# Side-chain changes in a nanobody modelled against a bacterial adenine-specific DNA-methyltransferase

Target sequence: MKRTNTELARNLRREQTPAERLLWNHLNAKQLGSLKFRRQHPIGDYIVDFVCPAKLLIIELDGGQHDEANNRINDAQRAKVLEAMGYQVIRFWNSEVLQNPEGVILVIRQCLGFVE

Starting nanobody: QVQLVESGGGSVQAGGSLRLSCAASGSISSIKWMGWFRQAPGKEREGVAALLTGIGYKYYADSVKGRFTVSLDNAKNTVYLQMNSLKPEDTALYYCAAREDTYLSVAIPSLYDYWGQGTQVTVSA

Predicted starting complex, target first:
């Protein structure tokens, strides 16, 4: 399947947000159970914010209060496509990551199968 | 659309137990959070307990931790709230609610897309 140049170009131009940097600081270098995460990784026609390929876990961060209704519809459709490919998709607001990183990491650890 | 139907409410004495049920029907495959809110007269609706489907992550309000347990029966598409050691302050109208996203702001009613009609729980001293 061929990724469109427009979608790829749009995703590659997006600056990494403070929330994305904060979360990556917790995920990189196999910090969670020696599992490898990748950021800005292509899957199908999409570039996902974070993925753990070994566990088929995709993590998406959202900041868009603007166009909130349209974003929810598009995010649901995107998630259904990725889930049909075998992935589990979880989403967090940027503000949740910045304001409650411990809660975010707890959910991620549970998605990876760790006992808390 | 998703329909939620609660049952299991009633009156009990303090220290007693009740189990609430919420049967979900309709387009339920997209539901990510299912849970329980409650509203006492003159109070705002507050989150009680909820479960993130698929992975089973559970949320509990501090006031109910250790006494209430939320669970899901996937075969019946039914979420349960087991309420033990009930107190008079647990008296409220209990609502089942569901939402299609995975965001962590679990106890915010405005983020839930679907609601049941509510079932009354009354705990006498």
């Amino acid at each position: 399947m061929k990724r469109t140049n427009t979608e790829l170009a749009r995703n590659l131009r997006r600056e990494q947000t403070p929330a994305e940097r904060l979360l990556w600081n917790h995920l990189n270098a196999k910090q969670l159970g020696s599992l490898k995460f990748r950021r800005q990784h292509p899957i199908g026609d999409y570039i996902v914010d974070f993925v753990c390929p070994a566990k088929l876990l995709i993590i998406e961060l959202d900041g868009g209060q603007h166009d909130e209704a349209n974003n929810r519809i598009n995010d649901a459709q995107r998630a259904k496509v990725l889930e049909a490919m075998g992935y589990q998709v979880i989403r967090f607001w940027n503000s949740e990551v910045l304001q409650n990183p411990e809660g975010v990491i707890l959910v991620i650890r549970q998605c990876l199968g760790f006992v808390e | 659309q998703v329909q939620l139907v609660e049952s299991g409410g009633g009156s009990v004495q303090a220290g007693g137990s009740l189990r609430l049920s919420c049967a979900a029907s309709g387009s339920i495959s997209s539901i990510k959070w299912m849970g329980w809110f409650r509203q006492a007269p003159g109070k705002e609706r507050e989150g009680v307990a909820a479960l993130l489907t698929g992975i089973g992550y559970k949320y509990y309000a501090d006031s109910v931790k250790g006494r209430f347990t939320v669970s899901l029966d996937n075969a019946k598409n039914t979420v349960y709230l087991q309420m033990n050691s009930l107190k008079p302050e647990d008296t409220a109208l209990y609502y089942c609610a569901a939402r299609e996203d995975t965001y962590l702001s679990v106890a915010i009613p405005s983020l839930y897309d679907y609601w049941g009609q509510g079932t009354q729980v009354t705990v006498s001293a």

The site on the methyltransferase comprised a strand carrying Ile90 to Trp93 and the helices around it. The nanobody's CDR3 lay against this strand and reached target Asp62, Arg72 and Glu96. CDR2 rested on a helix bearing Val107, Gln110 and Cys111, while CDR1 formed a salt bridge with target Glu83.

All structures and binding changes were computed, and none was measured. Each mutant was compared with the baseline, the best design up to that point. Numbering is sequential along each chain and follows no antibody scheme.

## L111R

Nanobody Leu111, in CDR3, had no persistent contact with the target. Predicted binding of the L111R mutant was on par with that of the baseline, which was retained. The arginine only grazed target Trp93, apparently finding no partner for its charge.

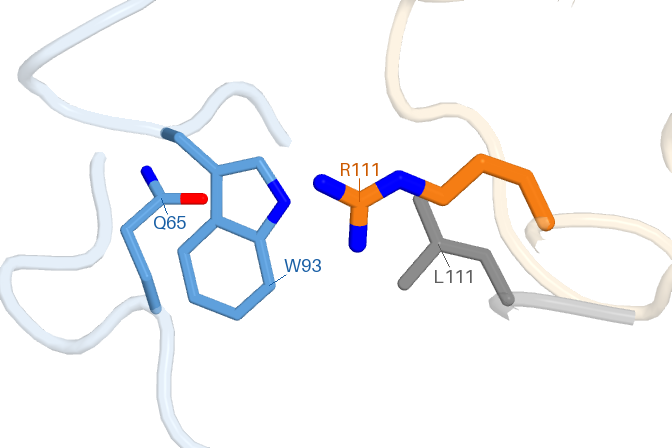
L111R near target Gln65 and Trp93, with the old side chain gray, the new one orange and target residues blue. Throughout, dashed lines are the polar contacts of just the one model drawn; the text follows the consensus of the predictions, so the two can differ.

## S30D/L104Y

Ser30 in CDR1 made no lasting contact, whereas Leu104 in CDR3 lay against target Phe92, Val104 and Val107, its backbone hydrogen-bonded to Glu96. Upon S30D/L104Y, the complex was predicted to form far more readily, and this mutant became the baseline.

The nanobody shifted on the site. Asp30 formed a salt bridge with target Lys80, and Tyr104 covered target Ile90, Phe92 and Val107 while pairing its backbone with that of Arg91. Both the charge pair and the aromatic packing plausibly helped, but their contributions could not be separated.

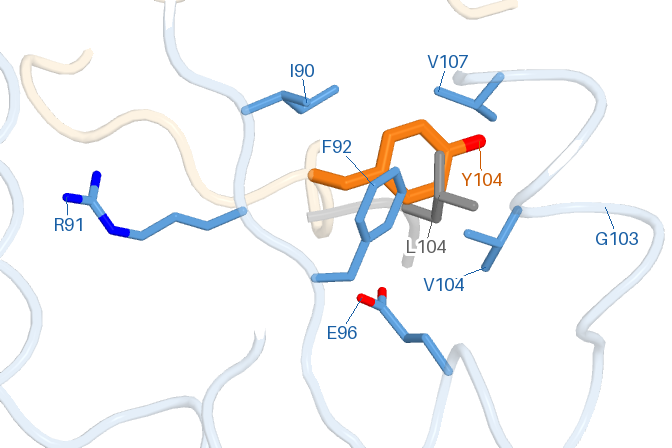
L104Y among target Ile90, Arg91, Phe92, Glu96 and Val107.

## L111R

In the shifted pose, nanobody Leu111 touched target Arg72 and hydrogen-bonded to it through the backbone. The model suggested that L111R now left affinity higher than before, and the change was carried forward. Arg111 kept the backbone bond, lay against target Trp93 and formed a salt bridge with Glu68. The earlier shift had probably brought this acidic partner within reach, which would explain why the same change fared differently in two backgrounds.

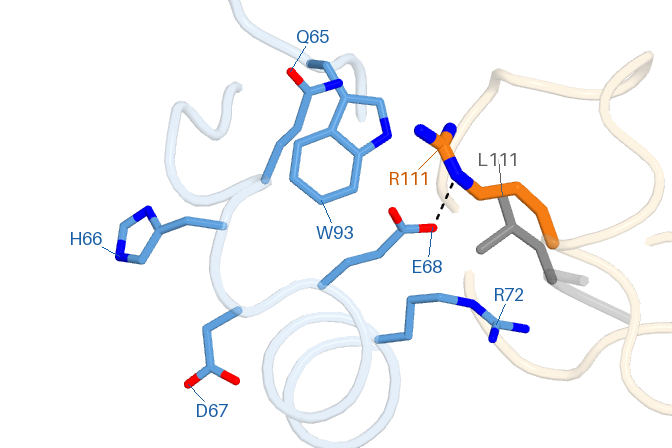
L111R beside target Glu68, Arg72 and Trp93.

## Y104F/D113N

In CDR3, Tyr104 covered target Ile90, Phe92 and Val107, and Asp113 formed a salt bridge with target Arg72. After Y104F/D113N, the nanobody showed a large loss in predicted affinity, and the baseline stood. Phe104 preserved the tyrosine's contacts and added target Cys111, but Asn113 no longer held the target. The missing salt bridge was the likelier cause, although a role for the tyrosine hydroxyl could not be excluded.

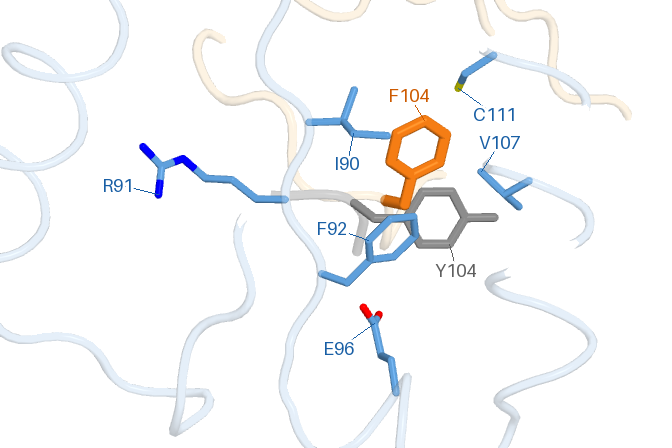
Y104F against target Ile90, Phe92, Val107 and Cys111.

## I55D/T102V

Ile55 in CDR2 rested on target Gln88 and Cys111. Thr102 in CDR3 hydrogen-bonded to target Asp75 and the Arg91 backbone, and touched Val89. Computed binding of I55D/T102V was far weaker than that of the baseline, and the mutant was discarded.

No reliable pose emerged, so new contacts could not be assigned. Aspartate would put a charge where a hydrocarbon side chain had packed, and valine lacks the hydroxyl that threonine offered Asp75. Either might have been responsible.

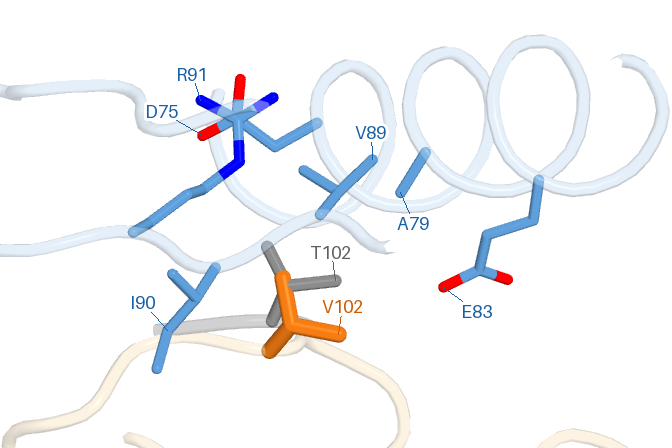
T102V near target Asp75, Val89 and Arg91.

## Y103F/Y104R

Tyr103 in CDR3 hydrogen-bonded to target Asp62 and was also surrounded by Asn71, Arg72, Asp75, Arg91 and Trp93. Its neighbour Tyr104 covered the target's hydrophobic patch around Phe92. With Y103F/Y104R, the modelled complex formed far less readily, and neither change was kept. The nanobody could not be placed with confidence, perhaps because it had lost the hydroxyl facing Asp62, gained a charge over a nonpolar surface, or both.

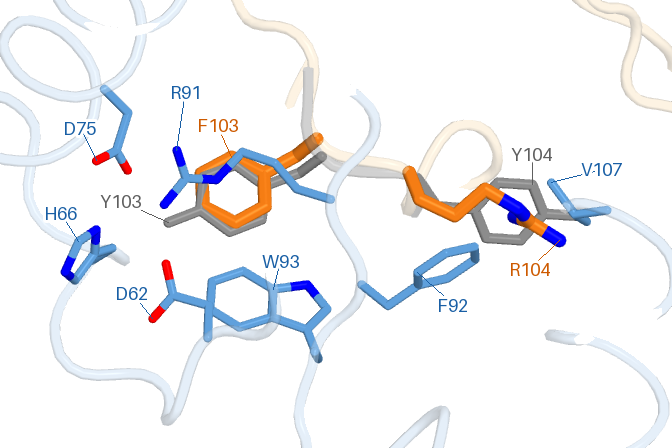
Y103F and Y104R with target Asp62, Arg91, Phe92, Trp93 and Val107.

## I55L

Here nanobody Ile55, which contacted target Gln88 and Cys111, was changed alone. The model placed the affinity of I55L below that of the baseline, so isoleucine stayed. Leucine kept both contacts and added target Leu57, while nanobody Asp101 lost its packing against target Asp75. These differences did not clearly explain the decline.

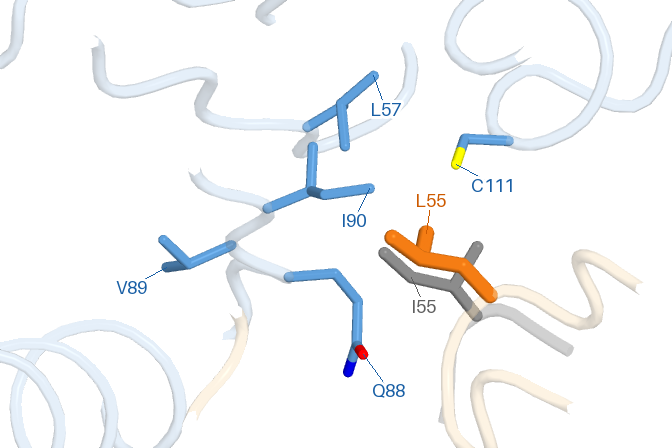
I55L beside target Leu57, Gln88 and Cys111.

## D30N/R99M

Nanobody Asp30 was paired with target Lys80, whereas Arg99 in CDR3 sat close to the like charge of target Arg72. After D30N/R99M, a large loss in affinity was predicted, and the baseline was unchanged.

Asn30 made only a hydrogen bond to Lys80, and Met99 had no stable contact. Nearby, nanobody Asp101 lost its packing against target Arg72 and Asp75. Any relief of repulsion seemed outweighed by the lost salt bridge, the rearrangement in CDR3, or the two together.

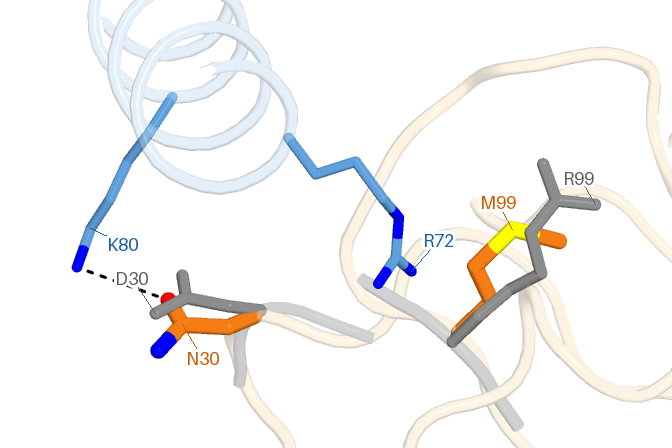
D30N and R99M with target Lys80 and Arg72.

## L52G/G56N

In CDR2, Leu52 touched target Ile90, and Gly56 had no regular partner. Predicted binding of L52G/G56N was stronger than that of the baseline, which it replaced.

Gly52 made no contact, but nanobody Trp33 and Ile55 now reached target Ile90. Asn56 formed hydrogen bonds involving backbone atoms with target Gln88, Gln110 and Cys111, and the backbone of nanobody Lys58 also bonded to Gln110. Removing the leucine may have let the loop settle closer while asparagine secured it, though neither change was tested alone.

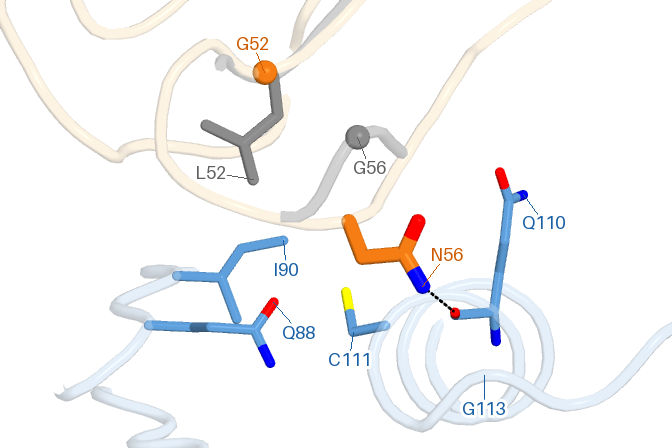
G56N and L52G near target Gln88, Ile90, Gln110 and Cys111.

## K58N/A107G

Lys58 in CDR2 engaged target Gln110 through its backbone, and Ala107 in CDR3 had no consistent contact. Upon K58N/A107G, the complex was expected to form about as readily, leaving the baseline in place. Asn58 kept the backbone bond and Gly107 stayed clear of the target, suggesting that neither original side chain contributed much.

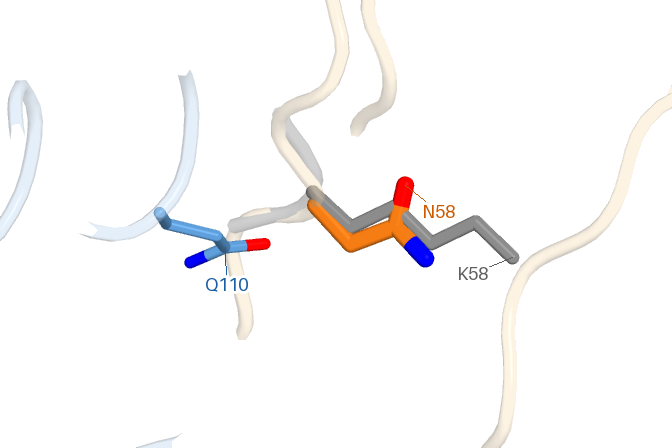
K58N beside target Gln110.

## I55L/K58N

Nanobody Ile55 now packed against target Gln88, Ile90 and Cys111, with Lys58 still bonded to Gln110. The model suggested that I55L/K58N left affinity roughly where it was, and the pair was not adopted. Both new residues reproduced the old contacts. Leucine's earlier cost was not seen, possibly because the remodelled CDR2 accommodated it better.

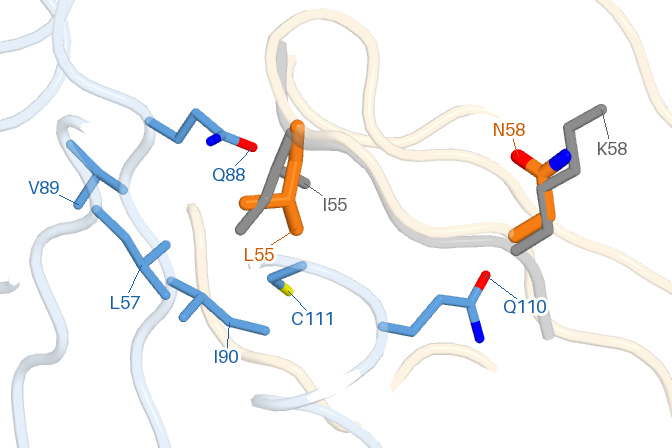
I55L and K58N with target Gln88, Ile90, Gln110 and Cys111.

## I55N/Y103R

These changes replaced nanobody Ile55, on target Ile90 and its neighbours, and Tyr103, between target Asp62 and Trp93. After I55N/Y103R, predicted affinity fell far below the baseline, and the mutant was set aside. No dependable pose was found. Asparagine may have been too polar for the isoleucine's place, and arginine would have brought a positive charge near target Arg72 and Arg91.

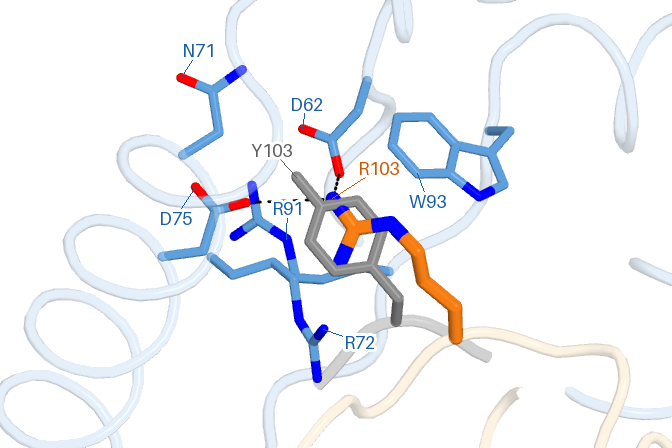
Y103R among target Asp62, Arg72, Asp75, Arg91 and Trp93.

## I55S/S105E

Ile55 supplied nonpolar packing in CDR2, while Ser105 in CDR3 hydrogen-bonded to target Glu96. Modelled binding of I55S/S105E was far weaker than that of the baseline, which again stood. The pose was too uncertain to interpret. Serine would fill less of the space beside target Ile90, and glutamate would probably repel Glu96.

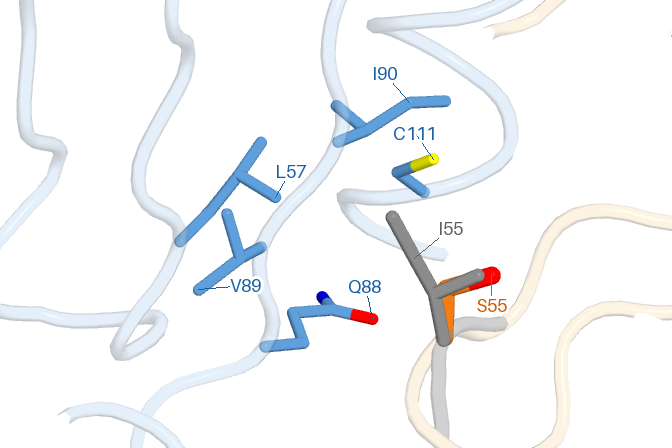
I55S near target Gln88, Ile90 and Cys111.

## I55L/T102G

Nanobody Ile55 touched target Gln88, Ile90 and Cys111, and Thr102 engaged target Asp75, Val89 and Arg91. Upon I55L/T102G, the complex was predicted to form less readily, and the mutant was dropped. Leu55 no longer reached Cys111, and Gly102 retained only the backbone pairing with Arg91. Since leucine had been tolerated alongside K58N, loss of the threonine side chain was the more probable cause.

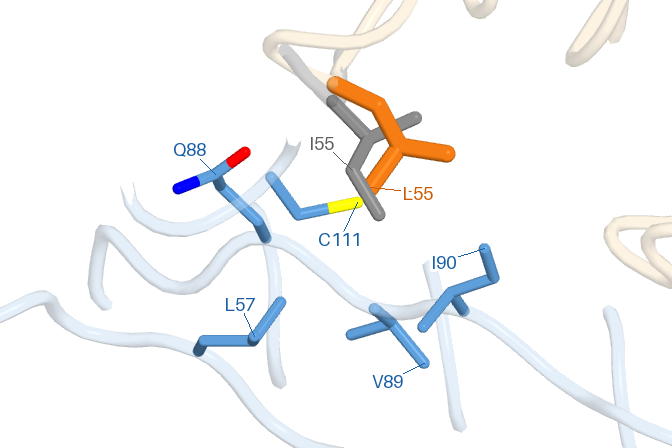
I55L beside target Gln88, Ile90 and Cys111.

## K58N

Nanobody Lys58, whose backbone bonded to target Gln110, was replaced on its own. The model left the affinity of K58N about where the baseline's was, and lysine was retained. Asn58 made the same bond, consistent with a contact that depended on the main chain.

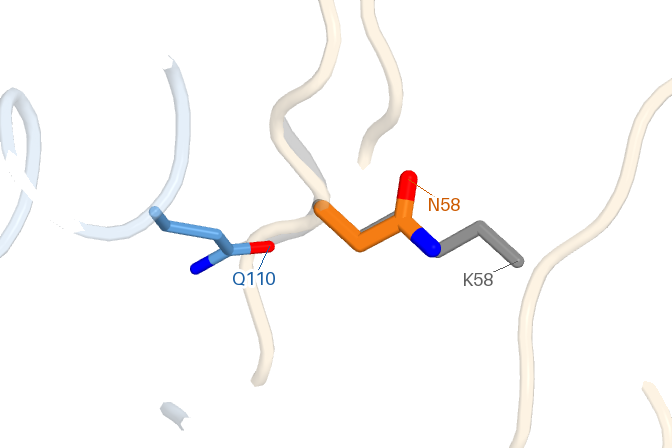
K58N next to target Gln110.

## The resulting design and the preferences of the site

The best design carried S30D/L52G/G56N/L104Y/L111R. It had a confidently modelled interface and was predicted to bind far better than the starting nanobody.

Final nanobody: QVQLVESGGGSVQAGGSLRLSCAASGSISDIKWMGWFRQAPGKEREGVAALGTGINYKYYADSVKGRFTVSLDNAKNTVYLQMNSLKPEDTALYYCAAREDTYYSVAIPSRYDYWGQGTQVTVSA

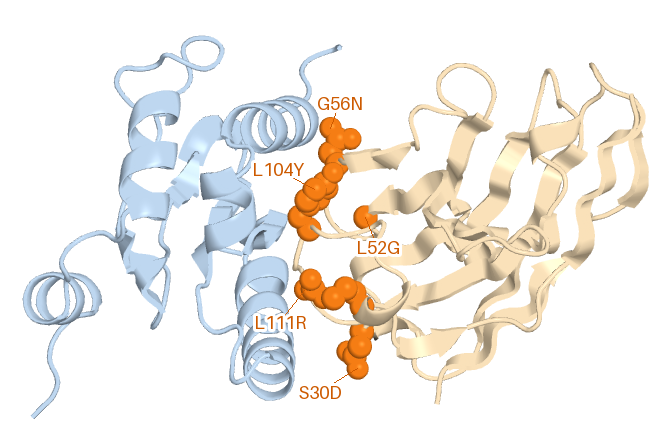
The final complex, with the target pale blue, the nanobody pale orange and side chains differing from the start as orange spheres.

The predictions favored a CDR3 paired with the backbone of target Arg91. Within it, they favored threonine at 102 facing target Asp75, tyrosine at 103 bonding to Asp62, an aromatic ring at 104 over Ile90, Phe92 and Val107, and serine at 105 beside Glu96. Complementary charges surrounded this core: nanobody Asp30 with target Lys80, Lys32 with Glu83, Arg111 with Glu68, and Asp101 and Asp113 with Arg72. In CDR2, the preferred combination was a branched hydrophobic residue at 55, best isoleucine, with glycine at 52 and asparagine at 56. Nanobody positions 58 and 107 tolerated the changes tried.

The predictions argued against polar or charged residues at nanobody position 55, removal of the hydroxyls at 102 and 103, arginine at 103 or 104, an acid at 105, and neutralization of Asp30 or Asp113. Each of these was tested only alongside another change, so their individual costs remained inferences.